Mutations in a minibinder against a Caulobacter DUF2155 protein

The target was a DUF2155 domain-containing protein from an unclassified Caulobacter.

Target sequence: MAIIQALDKVTTETMRFEAPVGQPIRYKTLIFTVRACETSAADEIAPVTAAYVVVDTQPKAVSGRIAPAGRQIYKGWMYANAPGVHPLEHPVYDAWLIACKASSPEAPVVKR

Starting binder: SVEEELREIYEDFVYIARNSKLSLKELREKASDYIYYMALIAENAGDEDAFRYFMRKIIELLREVERERQ

Folding the sequences together gives this model.
């Protein structure tokens, strides 16, 4: 389970939410799918918490116009200890990994 | 006119904000939808200045509505 924090750059509001691995989670017009959430094993020099996250948009129609097609705006690892490496390509929202709960002790960053 | 198209979209949002029964939370969610839609139009035209102008106008409008309702 990943703990994700999202920012709405329009309102400056933030929200944290839980994203169970394999379960799509809707935040506003974004869909977060976490495929892995890992914390590095005790044999690491420094603990690394990482999640493999896919973010898709589900835009809404406005002013009687046709809704735009959804886009995948992120697919890759997020690291709690190095936020902002790959910001979301979205003019309104950004998001970061905060933590993994009940995650495996192995983290993919170390074995790559 | 990219500016004319963005202005039409902005004016439609103004009408919703002033005449709808939407909660502040619902209105903020709609603002996010409108801003993203404007960003797509501006990206196609390469007019980031127009996008930023109307994005700021929407943010200012939300602040006005919040003050008026509280």
């Amino acid at each position: 389970m990943a703990i994700i924090q999202a920012l709405d750059k329009v309102t400056t509001e933030t929200m944290r939410f839980e994203a169970p691995v394999g379960q799509p989670i809707r935040y506003k017009t974004l869909i977060f799918t976490v495929r892995a959430c890992e914390t590095s094993a005790a044999d690491e020099i420094a603990p690394v918490t990482a999640a493999y996250v896919v973010v898709d948009t589900q835009p809404k129609a406005v002013s009687g116009r046709i809704a735009p097609a959804g886009r995948q705006i992120y697919k890759g690892w997020m690291y709690a200890n190095a936020p902002g490496v790959h910001p979301l390509e979205h003019p309104v929202y950004d998001a970061w990994l905060i933590a993994c709960k009940a995650s495996s002790p192995e983290a993919p960053v170390v074995k790559r | 006119s990219v500016e004319e198209e963005l202005r039409e979209i902005y004016e439609d949002f103004v009408y919703i904000a002033r005449n709808s029964k939407l909660s502040l939370k619902e209105l903020r969610e709609k603002a996010s939808d409108y801003i993203y839609y404007m960003a797509l139009i501006a990206e196609n035209a390469g007019d980031e200045d127009a996008f930023r102008y109307f994005m700021r106008k929407i943010i200012e409008l939300l602040r006005e509505v919040e003050r008026e309702r509280q």

All structures and binding effects described here were computed, not measured.

1. The first mutant was p.Asp12Glu/p.Ser32Thr/p.Glu60Arg. In the starting binder, our initial baseline, Asp12 hydrogen-bonded to target Ser63 and Ser32 to target Asp8, while Glu60 had no stable partner. Predicted binding dropped. The mutant could not be placed reliably, leaving the cause open.

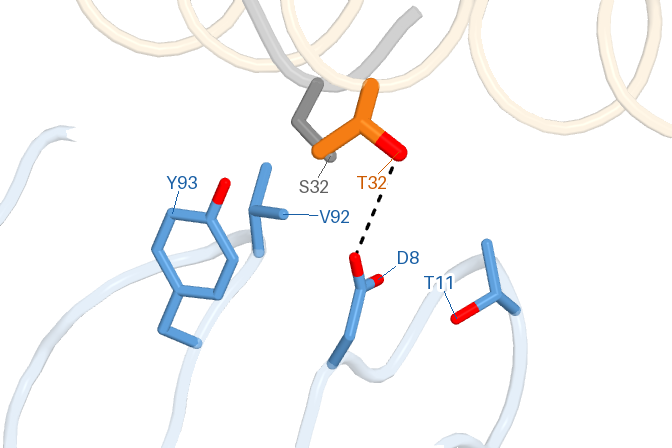
p.Ser32Thr near target Asp8 and Tyr93, with the old side chain gray, the new one orange and target residues blue. In every panel, a dashed line is a polar contact in that particular model; the description keeps to bonds found in a majority of the models.

2. In p.Asp12Thr/p.Asp33Leu/p.Glu43Asp, the original residues touched target Ser63, Lys60 and Arg71, respectively. Our model estimated that the mutations diminished binding. The pose was uncertain, though removing or shortening acids beside basic residues could have cost electrostatic attraction.

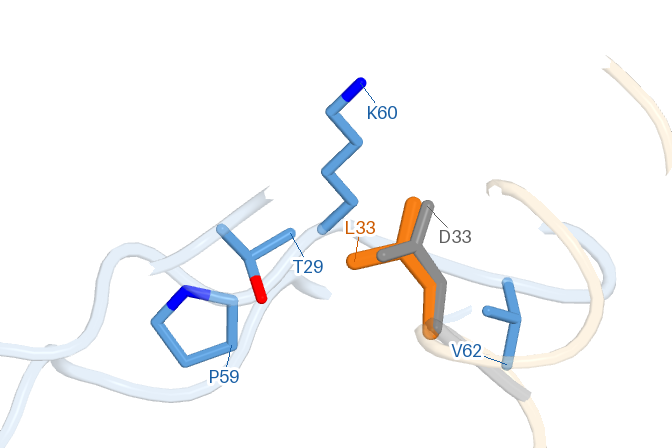
p.Asp33Leu, overlaid on the baseline pose, near target Lys60 and Val62.

3. p.Glu3Tyr replaced a helix 1 residue with no lasting target contact. Predicted binding was essentially unaffected, as might be expected away from the interface, although the placement was unreliable. The baseline stayed.

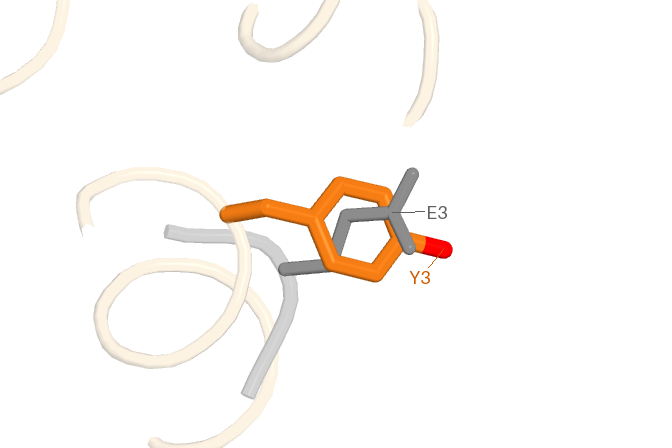
p.Glu3Tyr, with no target residue close enough to draw.

4. p.Arg28Ser/p.Glu29Asp/p.Ser32Leu altered helix 2 residues that leaned on target Thr11, grazed Lys28 and bonded to Asp8, respectively. This mutant seemed, in the model, to bind less strongly than the baseline. No trustworthy pose emerged, but leucine could not have supplied serine's side-chain hydrogen bond.

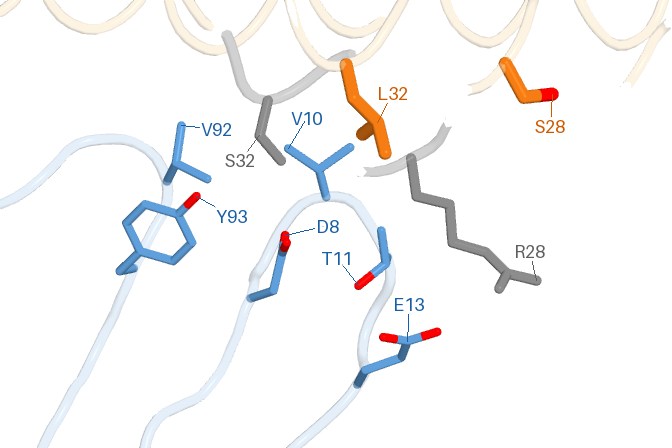
p.Ser32Leu and p.Arg28Ser near target Asp8, Thr11 and Glu13.

5. p.Ile35Val/p.Ala39Leu/p.Leu40Asp changed helix 2 residues lying against target Val10 and Val92, Pro91, and Pro68, respectively. The mutant was predicted to engage the target more strongly and became the baseline. Val35 retained only Val10, Leu39 reached target His90 as well as Pro91, and Asp40 kept Pro68 while forming a salt bridge with target Arg71. Fuller packing and charge pairing may both have helped.

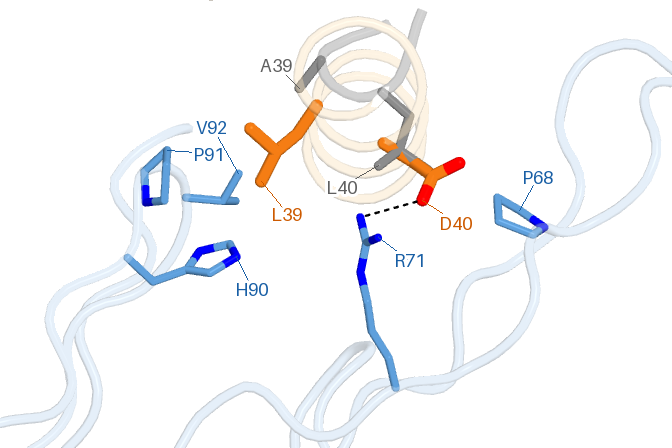
p.Leu40Asp and p.Ala39Leu near target Pro68, Arg71, His90 and Pro91.

6. Next came p.Ser32Thr/p.Tyr36Leu/p.Met55Lys. Ser32 bonded to target Asp8, Tyr36 spread across a patch including Thr29, His90, Val92 and Tyr93, and Met55 touched Lys9. Predicted binding rose sharply, and these mutations were carried forward. Thr32 added packing to its Asp8 bond, and Leu36 kept Thr29, Val92 and Tyr93. Binder Lys55 and Arg63 bonded to the target backbone at Pro91 and Val10, respectively. A better fit may have outweighed lost salt bridges to target Glu13 and Lys60, but no single mutation could be credited.

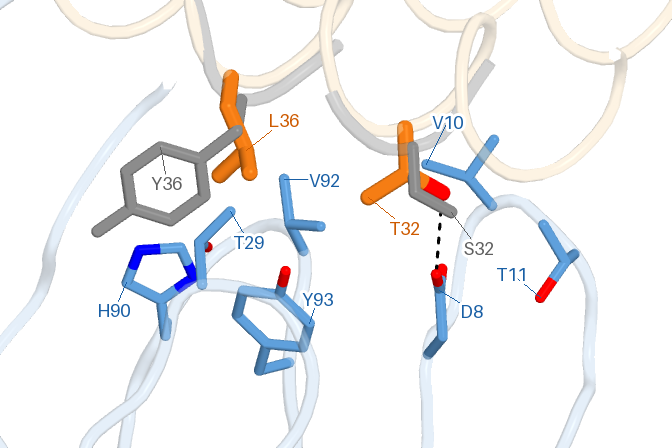
p.Tyr36Leu and p.Ser32Thr near target Asp8, Thr29, Val92 and Tyr93.

7. p.Asp33Lys reversed a charge resting against target Lys60. Our model estimated that this greatly diminished binding. Lys33 only brushed target Val62, binder Asp12 lost a salt bridge to target Arg65, and binder Tyr37 lost its bond to the target's Ile66 backbone. Repulsion from Lys60 probably unsettled this loop.

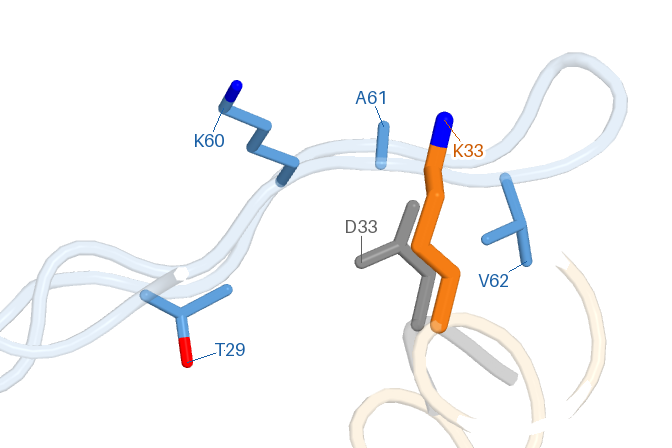
p.Asp33Lys near target Lys60 and Val62.

8. p.Lys55Phe replaced the helix 3 lysine bonded to the target's Pro91 backbone. Predicted binding was much worse. Phe55 settled against target Val10, and binder Arg63 lost its backbone bond there. The new packing apparently could not repay the lost polar contacts.

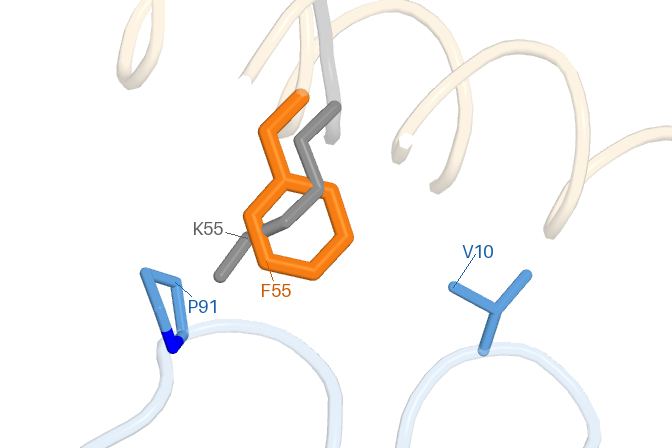
p.Lys55Phe near target Val10 and Pro91.

9. In p.Ala31Glu/p.Glu43Gln/p.Arg63Ala, Ala31 had skimmed target Val10, Glu43 had paired with Arg71, and Arg63 had bonded to the Val10 backbone. The mutant appeared to bind far less strongly in the model. Its pose was unresolved, so the loss of those polar interactions was only a possible explanation.

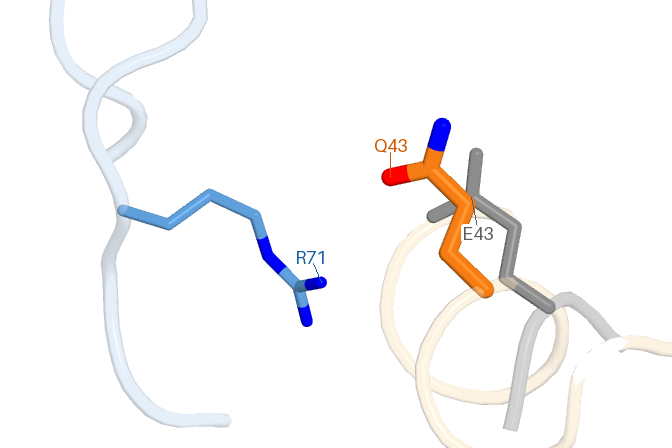
p.Glu43Gln near target Arg71.

10. p.Glu8Arg changed a helix 1 residue that, in this baseline, hardly reached target Arg65. The mutant was predicted to engage the target about as strongly as the baseline and was not kept. Arg8 found no steady partner, suggesting little was at stake here.

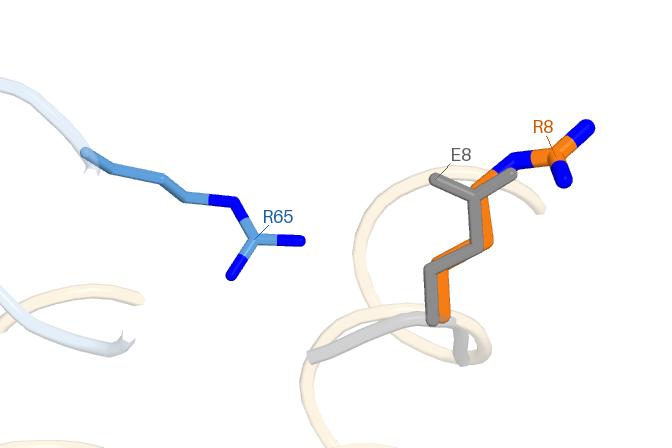
p.Glu8Arg near target Arg65.

11. p.Arg28Leu/p.Tyr37Ala/p.Arg63Trp replaced both arginines contacting target Val10 and Thr11, plus the tyrosine covering target Val62, Arg65 and Pro68 and bonding to the Ile66 backbone. Predicted binding fell steeply. No dependable pose was found, though alanine would presumably have left that loop largely uncovered.

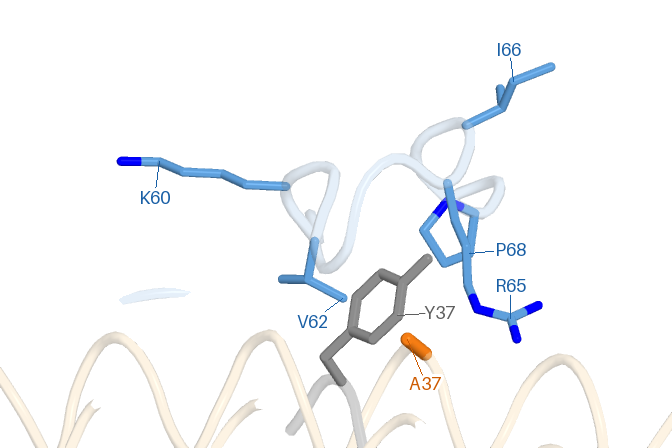
p.Tyr37Ala near target Val62, Arg65, Ile66 and Pro68.

12. p.Tyr37Met changed that same tyrosine alone. Our model estimated that it boosted binding, making this the baseline. Met37 gave up the backbone bond but retained the packing and added target Ala61. Binder Ile41 now touched target Arg65, whose salt bridge with binder Asp12 gave way to one with Glu5. A long, flexible side chain may have followed the loop better than a rigid ring.

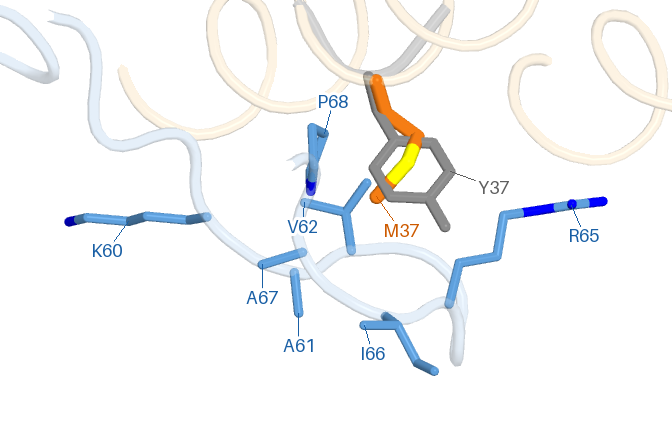
p.Tyr37Met near target Ala61, Val62, Arg65 and Pro68.

13. p.Thr32Val/p.Met37Leu/p.Arg63Leu altered the residues contacting target Asp8 and Tyr93, the loop around Val62, and the Val10 backbone, respectively. Predicted binding was much worse. Val32 touched Val10 instead, Leu37 lost Ala61 and Val62, and Leu63 had no stable contact. Binder Glu5 and Glu8 also lost salt bridges to target Arg65, though Asp12 regained one. Lost hydrogen bonds and shorter reach probably contributed.

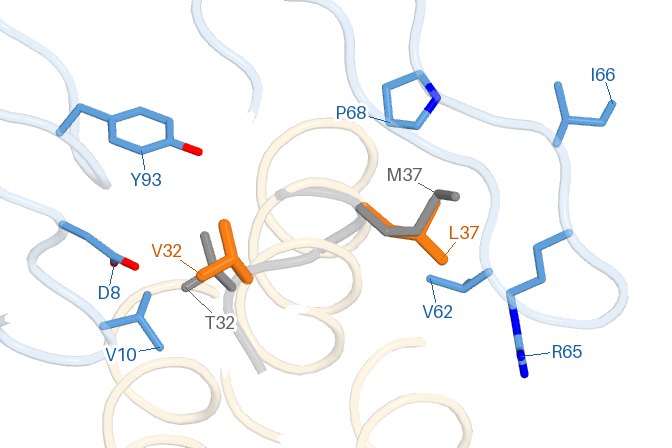
p.Met37Leu and p.Thr32Val near target Asp8, Val10, Val62 and Pro68.

14. In p.Leu36Ser/p.Ile41Val/p.Glu43Gln, Leu36 had covered target Thr29, Val92 and Tyr93, Ile41 had touched Arg65, and Glu43 had paired with Arg71. The model suggested weaker binding than the baseline. Ser36 only hydrogen-bonded to Thr29, Val41 scarcely reached Arg65, and Gln43 held Arg71 by a hydrogen bond. These contacts likely fell short of the packing and salt bridge they replaced.

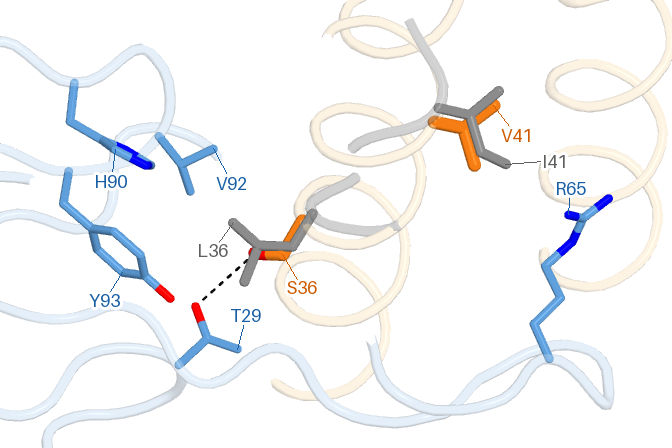
p.Leu36Ser and p.Ile41Val near target Thr29, Arg65, Val92 and Tyr93.

15. p.Glu8Lys/p.Asp12Tyr/p.Leu62Ser replaced residues that now formed a salt bridge with target Arg65, bonded to Ser63 and rested on Thr11, respectively. The mutant was predicted to engage the target far less strongly. It could not be positioned with confidence. Since arginine at binder position 8 had been tolerated in an earlier baseline, that charge reversal was not necessarily responsible.

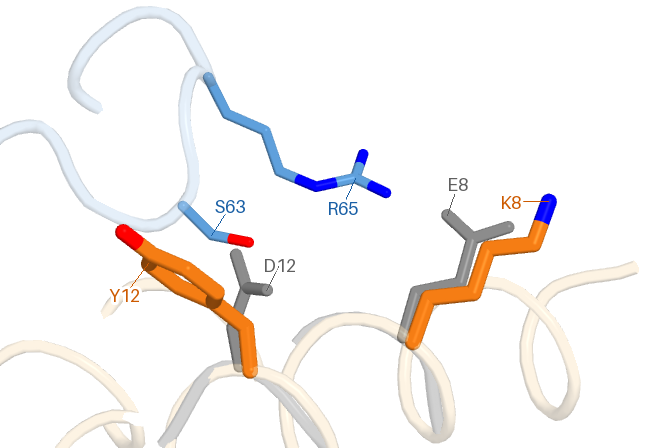
p.Asp12Tyr and p.Glu8Lys, overlaid on the baseline pose, near target Ser63 and Arg65.

16. p.Phe51Met replaced a helix 3 ring lying against target Pro91. Predicted binding dropped. Met51 made no persistent contact, although binder Glu5 gained packing against target Arg65. The proline probably favored a flat aromatic face.

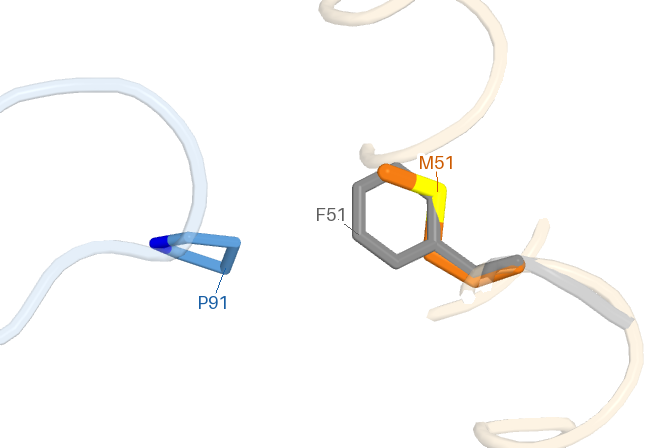
p.Phe51Met near target Pro91.

17. p.Thr32Asn changed the threonine that bonded to target Asp8 and nestled against Asp8 and Tyr93. Our model estimated that this diminished binding. Asn32 hydrogen-bonded to both but lost the packing, suggesting that threonine's compact, branched shape mattered alongside its hydroxyl.

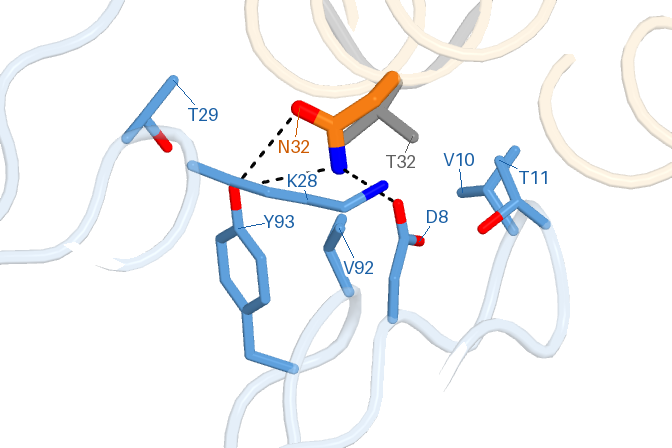
p.Thr32Asn near target Asp8 and Tyr93.

18. p.Glu8Asp/p.Arg28Phe/p.Arg63Leu altered the partners of target Arg65, Thr11 and the Val10 backbone, respectively. Predicted binding was much worse. Phe28 still touched Thr11, but Asp8 of the binder fell almost out of reach of Arg65, and Leu63 had no steady contact. Losing the salt bridge and backbone bond was a plausible cause.

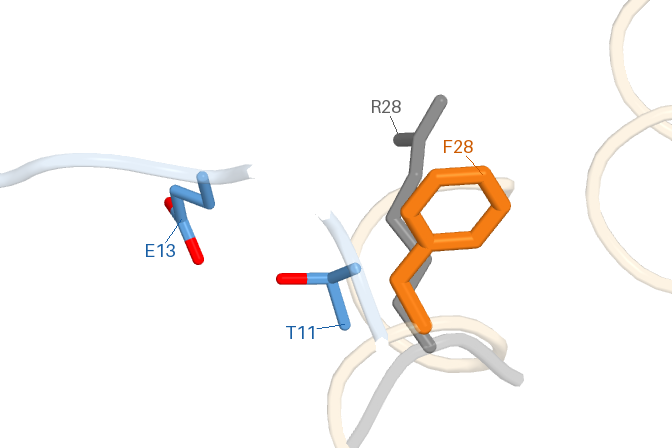
p.Arg28Phe near target Thr11 and Glu13.

The best design was mutant 12, carrying p.Ser32Thr/p.Ile35Val/p.Tyr36Leu/p.Tyr37Met/p.Ala39Leu/p.Leu40Asp/p.Met55Lys. It had a confidently modelled interface and was predicted to bind far better than the starting binder.

Final binder: SVEEELREIYEDFVYIARNSKLSLKELREKATDYVLMMLDIAENAGDEDAFRYFKRKIIELLREVERERQ

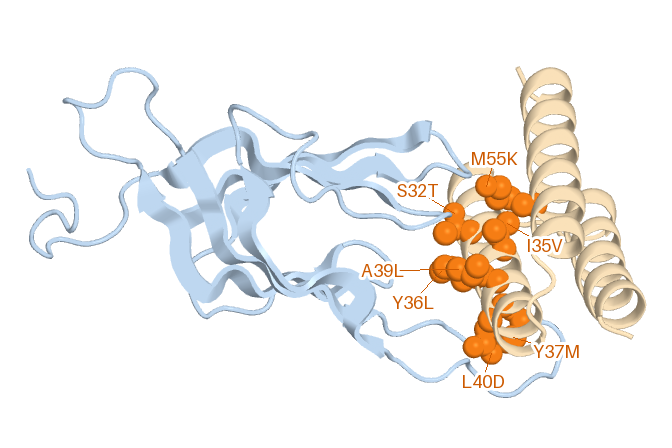
The final complex, with the target pale blue, the binder pale orange and side chains differing from the start as orange spheres.

The predictions favored an interface carried by binder helix 2. Position 32 suited threonine, which both bonded and packed at target Asp8, and position 37 suited methionine along the target loop from Ala61 to Pro68. Aliphatic residues at binder positions 35, 36 and 39 covered target Val10, Pro91, Val92 and Tyr93, with an aromatic ring at 51 against Pro91. Binder acids faced the target's basic residues: Glu5 and Glu8 at Arg65, Asp33 at Lys60 and Glu43 at Arg71. Binder Asp12 held target Ser63, and Arg63 held the Val10 backbone, though neither was mutated alone. Lysine was favored over phenylalanine at binder position 55, even though its Pro91 bond was not evident in the final model.

The predictions argued against a positive charge at binder position 33, asparagine at 32 and methionine at 51. Less directly, they also disfavored shrinking residues 36 and 37 or trading hydrogen-bonding side chains for hydrophobic ones.